Substitutions in a nanobody against the repressor YtrA

An aspartate on a surface loop lay at the heart of this site on YtrA, an HTH-type transcriptional repressor from Planctomycetaceae. Around it were exposed backbone, hydrophobic side chains and strands bearing both positive and negative charges.

Target sequence: MQRDSLQFQVSPTSGIPIYRQIMDQVRALIAGGKAQPGDVLPSVRQMAADLGVNMMTVSKAYAKLEAEQVVERARGKGMVIAAALPSGSIGQRQDEIRPHLEPGVVRGRQLGLSDGQILDVVKELLRDTNHE

Starting nanobody (VHH): QVQLVESGGGSVQAGGSLRLSCAASGVISSINTMGWFRQAPGKQREFVAAILWDEGKTYYADSVKGRFTITRDNAKNTMYLQMDSLKPEDTAVYYCNAYTGPIGPGRKDYWGQGTQVTVSS

The two are predicted to dock like this:
Amino acid sequence: MQRDSLQFQVSPTSGIPIYRQIMDQVRALIAGGKAQPGDVLPSVRQMAADLGVNMMTVSKAYAKLEAEQVVERARGKGMVIAAALPSGSIGQRQDEIRPHLEPGVVRGRQLGLSDGQILDVVKELLRDTNHE
Amino acid sequence: QVQLVESGGGSVQAGGSLRLSCAASGVISSINTMGWFRQAPGKQREFVAAILWDEGKTYYADSVKGRFTITRDNAKNTMYLQMDSLKPEDTAVYYCNAYTGPIGPGRKDYWGQGTQVTVSS
Repeated sequence: MQRDSLQFQVSPTSGIPIYRQIMDQVRALIAGGKAQPGDVLPSVRQMAADLGVNMMTVSKAYAKLEAEQVVERARGKGMVIAAALPSGSIGQRQDEIRPHLEPGVVRGRQLGLSDGQILDVVKELLRDTNHE
Repeated sequence: QVQLVESGGGSVQAGGSLRLSCAASGVISSINTMGWFRQAPGKQREFVAAILWDEGKTYYADSVKGRFTITRDNAKNTMYLQMDSLKPEDTAVYYCNAYTGPIGPGRKDYWGQGTQVTVSS
């Protein structure tokens, strides 16, 4: 297990709020097996300092993860991973990928692609990801 | 430095019980969480259970919930995994694990050498 590769990052994008980027990265660590139940997240202050973002943004991400039971409070530790994964309803997980997919759908339509042609691209991407 | 030593593995019939132990030594005051993972032949290592060292709060994989119980003895710096109602699917090498900090570049992970558990039908 690679301890030193566990870093959080955010990037400025107009389509994905920073708090959602934080939530996505927590879920990705769990899905990838790099975070497990009982693992401790950085404090709100430490995470905000590490990412160069407002503490309220981090607090919002952690609160939403807690509401989804992905994380929970532990006395003296702050927030800890509560779920092995995947977490959240199918609808919640679909909402997470929506802002990632929407720009591609919009651009595909601007290029005159049909619904089926756009779906073919998504299917191809899914096949490629499975071979990794 | 933290050293972890597992013991208690062995062979049992389905429905039987085993108790694994993991003794921690070294700079154990830095441990936040200890846990158990397992790896069956030809499969990826999977999470089994974890315990927050100071608070004693426990977490379990769904596949073992209700059958396995993780506990700790702070005086002996030892974690235990009581495994009841064992199934052939529980056959694996079980690894003790400890983490020293929050998720991030400063966290240190320690692993034991593993102990074999074999459950025959």

All complexes were modeled, and all outcomes were predicted from those models rather than measured. Residues are numbered sequentially along each chain, not by an antibody scheme. Each mutant was built on, and compared with, the working design, meaning the best nanobody so far.

The first mutant combined L52P in CDR2 with P105G in CDR3. Leu52 had rested against the target's Gly38 and Val80, and Pro105 against its Gln7. The pair scored far below the starting design. No reliable binding pose emerged. Adding or removing a proline can reshape a loop, so either substitution could have been responsible.

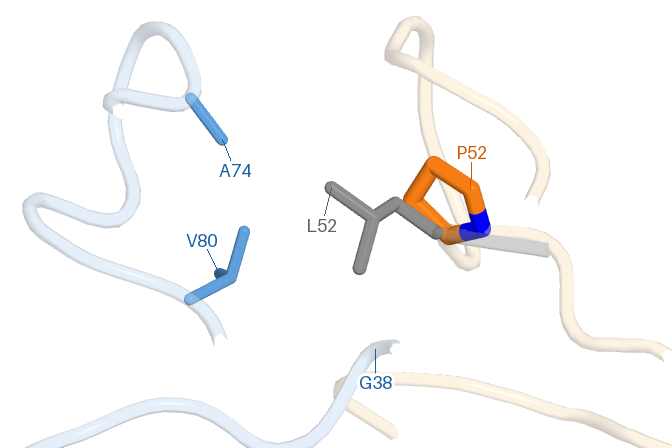
L52P overlaid on the earlier pose, with the old side chain gray, the new one orange, and target residues Gly38, Ala74 and Val80 blue. In every panel, a dashed line is a polar contact in that particular model; the text counts only contacts that most of the models share.

Y59K replaced a CDR2 tyrosine that lay against the target's Pro37, Gly38 and Ala82 and hydrogen-bonded to its Glu72. It was expected to reduce affinity sharply. The mutant could not be placed with confidence. Although lysine could in principle pair with Glu72, it probably could not replace the ring's broad packing.

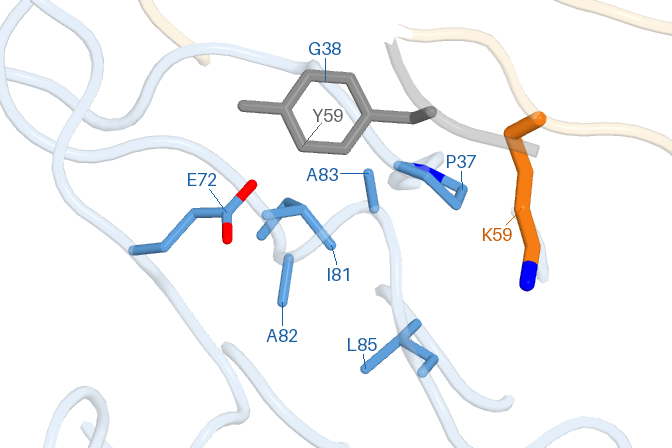
Y59K with target residues Pro37, Gly38, Glu72 and Ala82.

In CDR3, Gly104 made a main-chain hydrogen bond with the target's Leu6. The substitution G104L was computed to be unfavorable. Its pose was uncertain, though a bulky side chain may have disturbed how the loop sat.

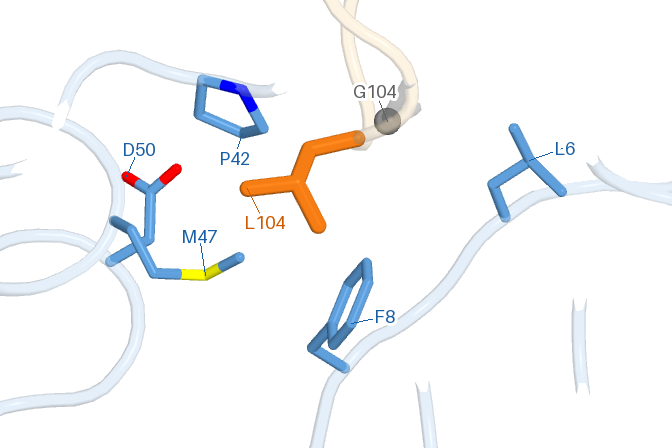
G104L with target residues Leu6, Phe8 and Pro42.

I103V and K108D came together in CDR3. Ile103 had packed among the target's Leu6, Phe8, Asp39, Val40 and Ile81 and bonded backbone to backbone with Val40, while Lys108 had no lasting contact. This mutant was predicted to be very harmful and had no dependable pose. Shortening the well-packed isoleucine was a plausible cause, but the charge reversal could also have mattered.

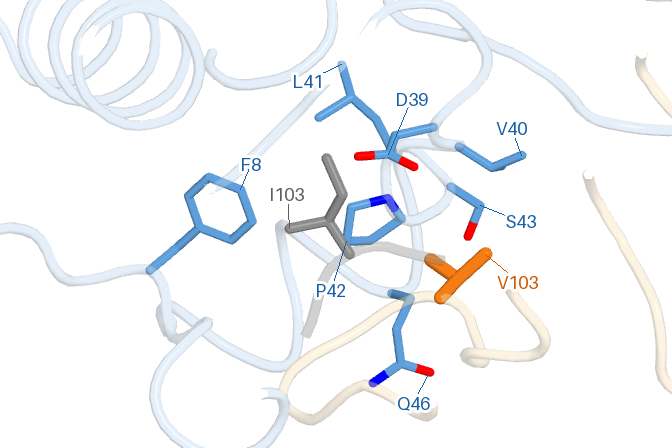
I103V overlaid on the earlier pose, with target residues Phe8, Asp39 and Val40.

G104D put an acid in place of the glycine bonded to the target's Leu6. It scored far below the working design. The binding geometry was unresolved; a carboxylate may have been poorly suited to these hydrophobic surroundings.

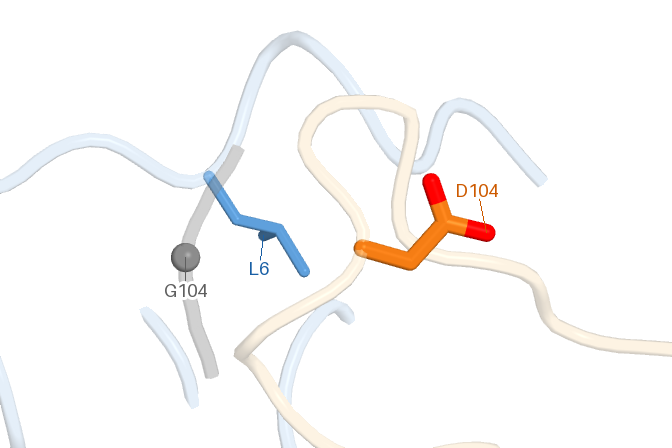
G104D overlaid on the earlier pose, with target residue Leu6.

G104A changed the same glycine alongside D109Y, which replaced a CDR3 aspartate lying against the target's Arg3. The combination was computed to be strongly unfavorable. Without a trustworthy pose, the contacts could not show which substitution was to blame.

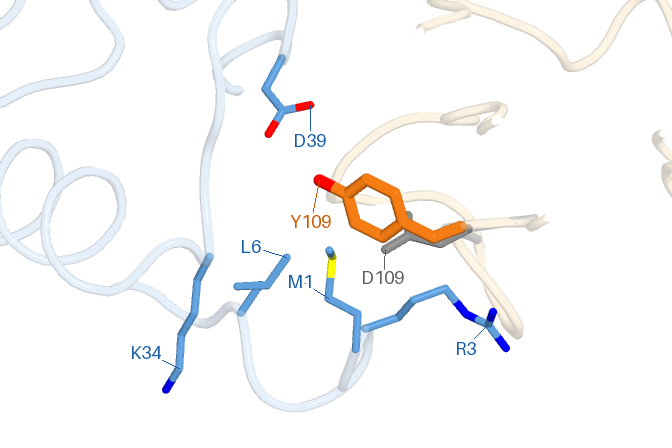
D109Y overlaid on the earlier pose, with target residues Arg3, Leu6 and Asp39.

L52F enlarged the leucine that touched the target's Gly38 and Val80. Predicted affinity was essentially unchanged, and leucine was kept. The ring reached Gly38, Ala74 and Lys77 on the target, but other contacts lapsed, including the hydrogen bond from the binder's Thr33 to Gly38. Gains and losses may have canceled.

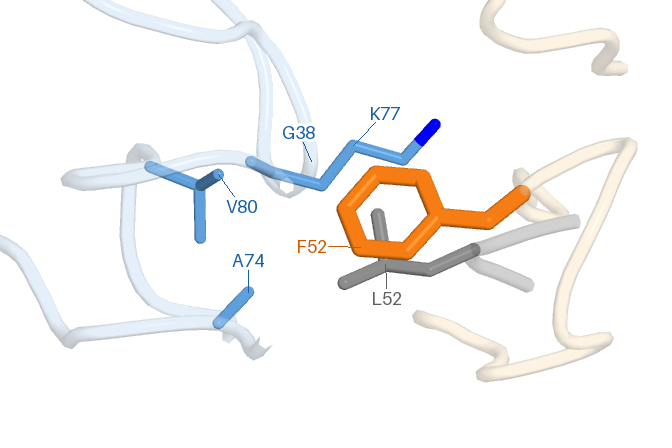
L52F with target residues Gly38, Ala74, Lys77 and Val80.

L52S made that same leucine small and polar. It was predicted to be harmless but no better, and was not kept. Ser52 only grazed the target's Lys77, and the nanobody shifted, its Thr33 gaining a hydrogen bond to the target's Asp39 while CDR3 lost some packing. The interface apparently could adjust to different sizes here.

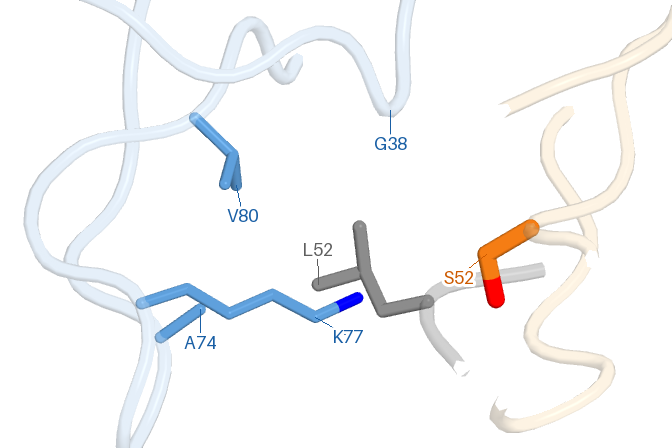
L52S with target residues Gly38, Ala74, Lys77 and Val80.

Y99R replaced a CDR3 tyrosine that leaned on the target's Asp39, the central aspartate. It was expected to enhance affinity greatly, and the mutant became the working design. Arg99 formed a salt bridge with Asp39 and a hydrogen bond to the backbone of the target's Pro37. The gain probably arose because a guanidinium group can satisfy a carboxylate and a nearby carbonyl together.

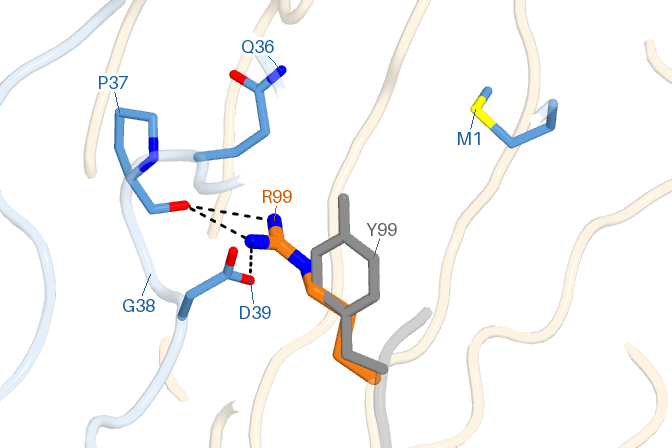
Y99R with target residues Pro37, Gly38 and Asp39.

Y59R removed the tyrosine that now covered the target's Val80 as well as Pro37, Gly38, Glu72 and Ala82. The mutant scored far below the new working design. As with lysine, no convincing pose was found, suggesting that positive charge could not stand in for the ring.

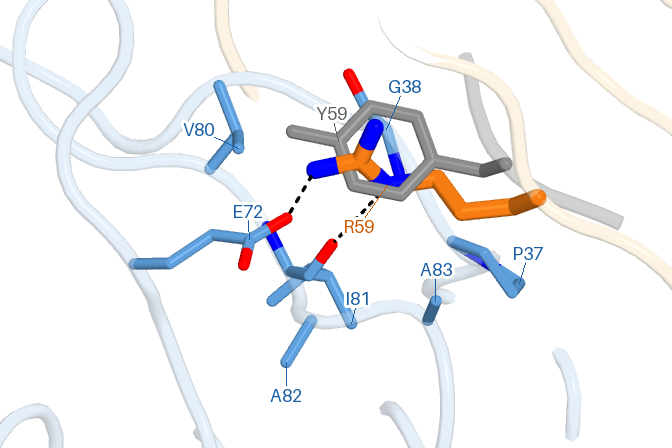
Y59R with target residues Pro37, Gly38, Glu72, Val80 and Ala82.

R99K was paired with G104A. Arg99 had engaged the target's Asp39 and Pro37, while Gly104 by now only brushed its Leu6. The pair scored about level with the working design, which was retained. Lys99 kept the salt bridge without the backbone bond, Ala104 still barely met Leu6, and neighboring CDR3 residues gained packing. Positive charge thus seemed the main need at position 99, and alanine seemed tolerable at 104 in this setting.

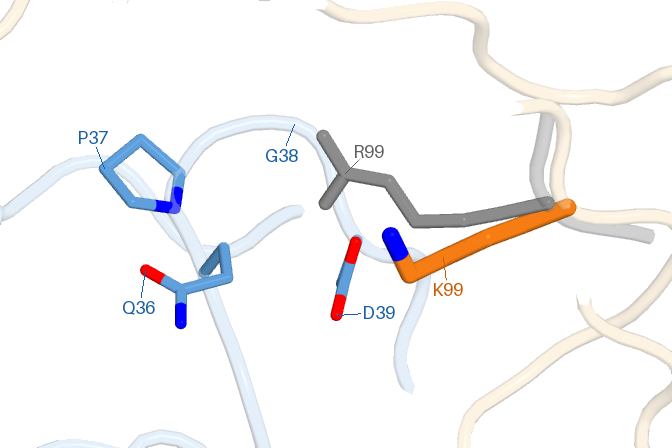
R99K with target residues Pro37, Gly38 and Asp39.

E55D in CDR2 and R107K in CDR3 each preserved a charge. Glu55 had touched the target's Ala74 and hydrogen-bonded to its Arg75 backbone, and Arg107 had formed a salt bridge with its Asp39. Together they were predicted to be helpful, and both entered the working design. Asp55 kept the hydrogen bond, while Lys107 kept the salt bridge and also packed against Asp39. The shorter side chains may have fitted more neatly, though neither was tested alone.

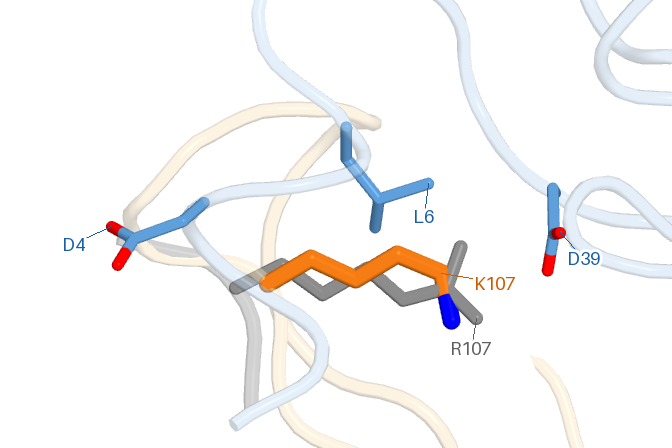
R107K with target residues Asp4, Leu6 and Asp39.

G104L was tried in this new background, where the glycine made only glancing contact with the target's Leu6. It was expected to reduce affinity. Leu104 reached the target's Gln7, Phe8 and Leu29, but the binder's Pro102 lost contact with Val40, and its Ile103 with Ile81. The added bulk likely pulled its neighbors out of place.

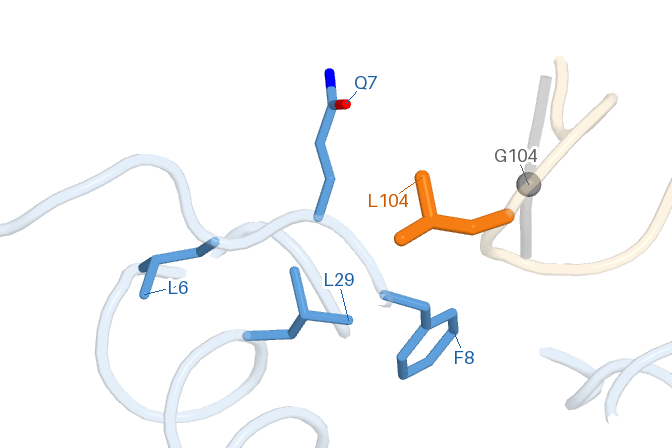
G104L with target residues Leu6, Gln7, Phe8 and Leu29.

Another mutant joined T33L in CDR1 with K57R in CDR2. Thr33 had hydrogen-bonded to the backbone of the target's Gly38, and Lys57 had paired with its Glu72. The result was computed to be highly unfavorable. Arg57 preserved the salt bridge, whereas Leu33 packed against Gly38 and Asp39 without the hydrogen bond. The binder's Asp55 and Arg99 also lost their bonds to the target backbone. Replacing a hydroxyl with bulk was the likelier cause, although it was not isolated.

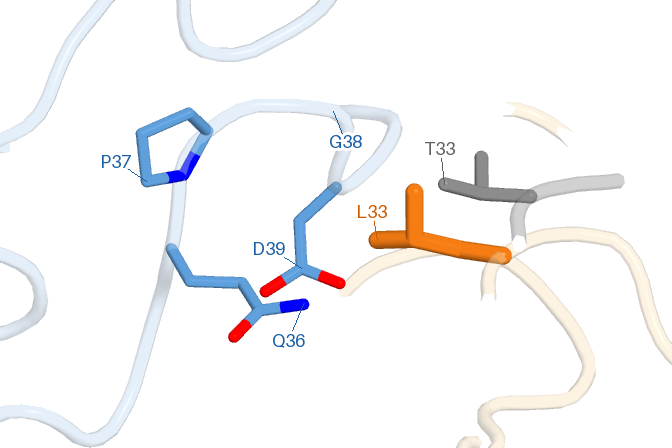
T33L with target residues Pro37, Gly38 and Asp39.

P105D and G106T altered adjacent CDR3 residues. Pro105 had rested on the target's Gln7, and Gly106 had no consistent partner. This mutant scored below the working design. Asp105 held no steady contact, and Thr106 scarcely reached the target's Asp4. Lost proline packing or an altered turn could explain the decline.

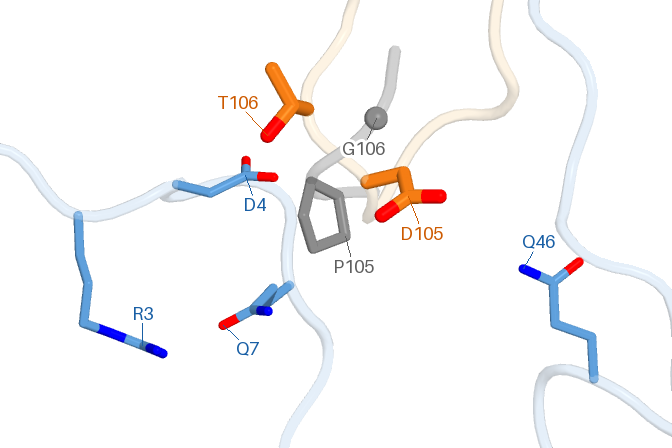
P105D and G106T with target residues Arg3, Asp4 and Gln7.

D54N neutralized a CDR2 aspartate that formed a salt bridge with the target's Lys77. The substitution was computed to be neutral and was not adopted. Asn54 hardly touched Lys77, which suggested that the bridge had contributed little.

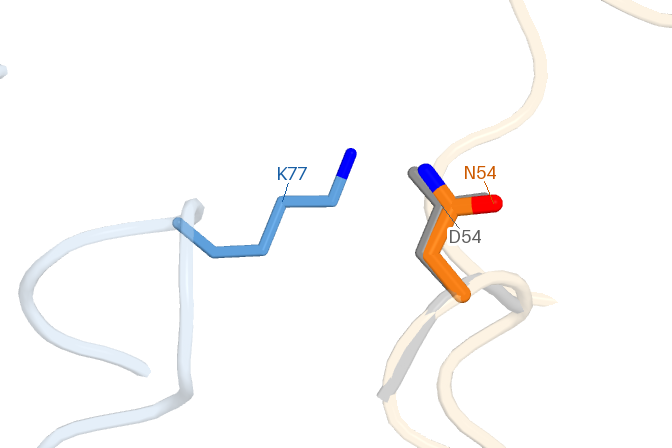
D54N with target residue Lys77.

The best design overall carried E55D, Y99R and R107K. It scored far above the starting nanobody, and its interface was modeled with moderate confidence.

Final sequence: QVQLVESGGGSVQAGGSLRLSCAASGVISSINTMGWFRQAPGKQREFVAAILWDDGKTYYADSVKGRFTITRDNAKNTMYLQMDSLKPEDTAVYYCNARTGPIGPGKKDYWGQGTQVTVSS

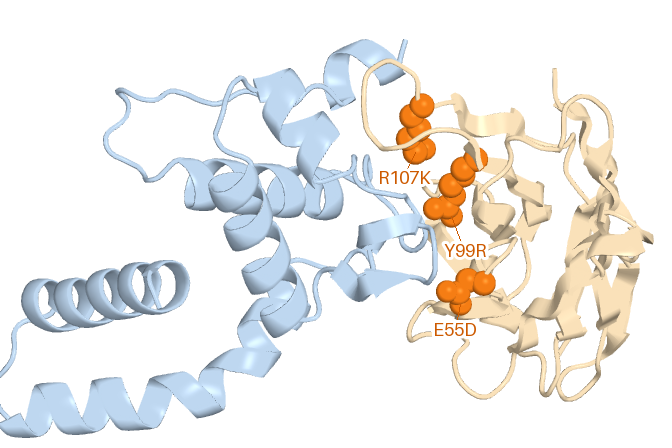
The final complex, with the target pale blue, the binder pale orange, and the side chains changed by E55D, Y99R and R107K as orange spheres.

The predictions favored a binder that gripped the target loop from Pro37 to Val40 and met its Asp39 with positive charge, using arginine or possibly lysine at binder position 99. They also favored Lys107 together with Asp55. Tyr59 supplied aromatic packing and a hydrogen bond that neither lysine nor arginine replaced. The small, hydroxyl-bearing Thr33 and the hydrophobic Ile103 appeared worth keeping, as did the Pro105 and Gly106 turn, though that evidence came from paired substitutions.

Binder position 52 accepted phenylalanine or serine, and position 54 did not need its charge. The predictions argued against a bulky or acidic side chain at 104, against trading the ring at 59 for a positive charge and, less certainly, against proline at 52 or leucine at 33.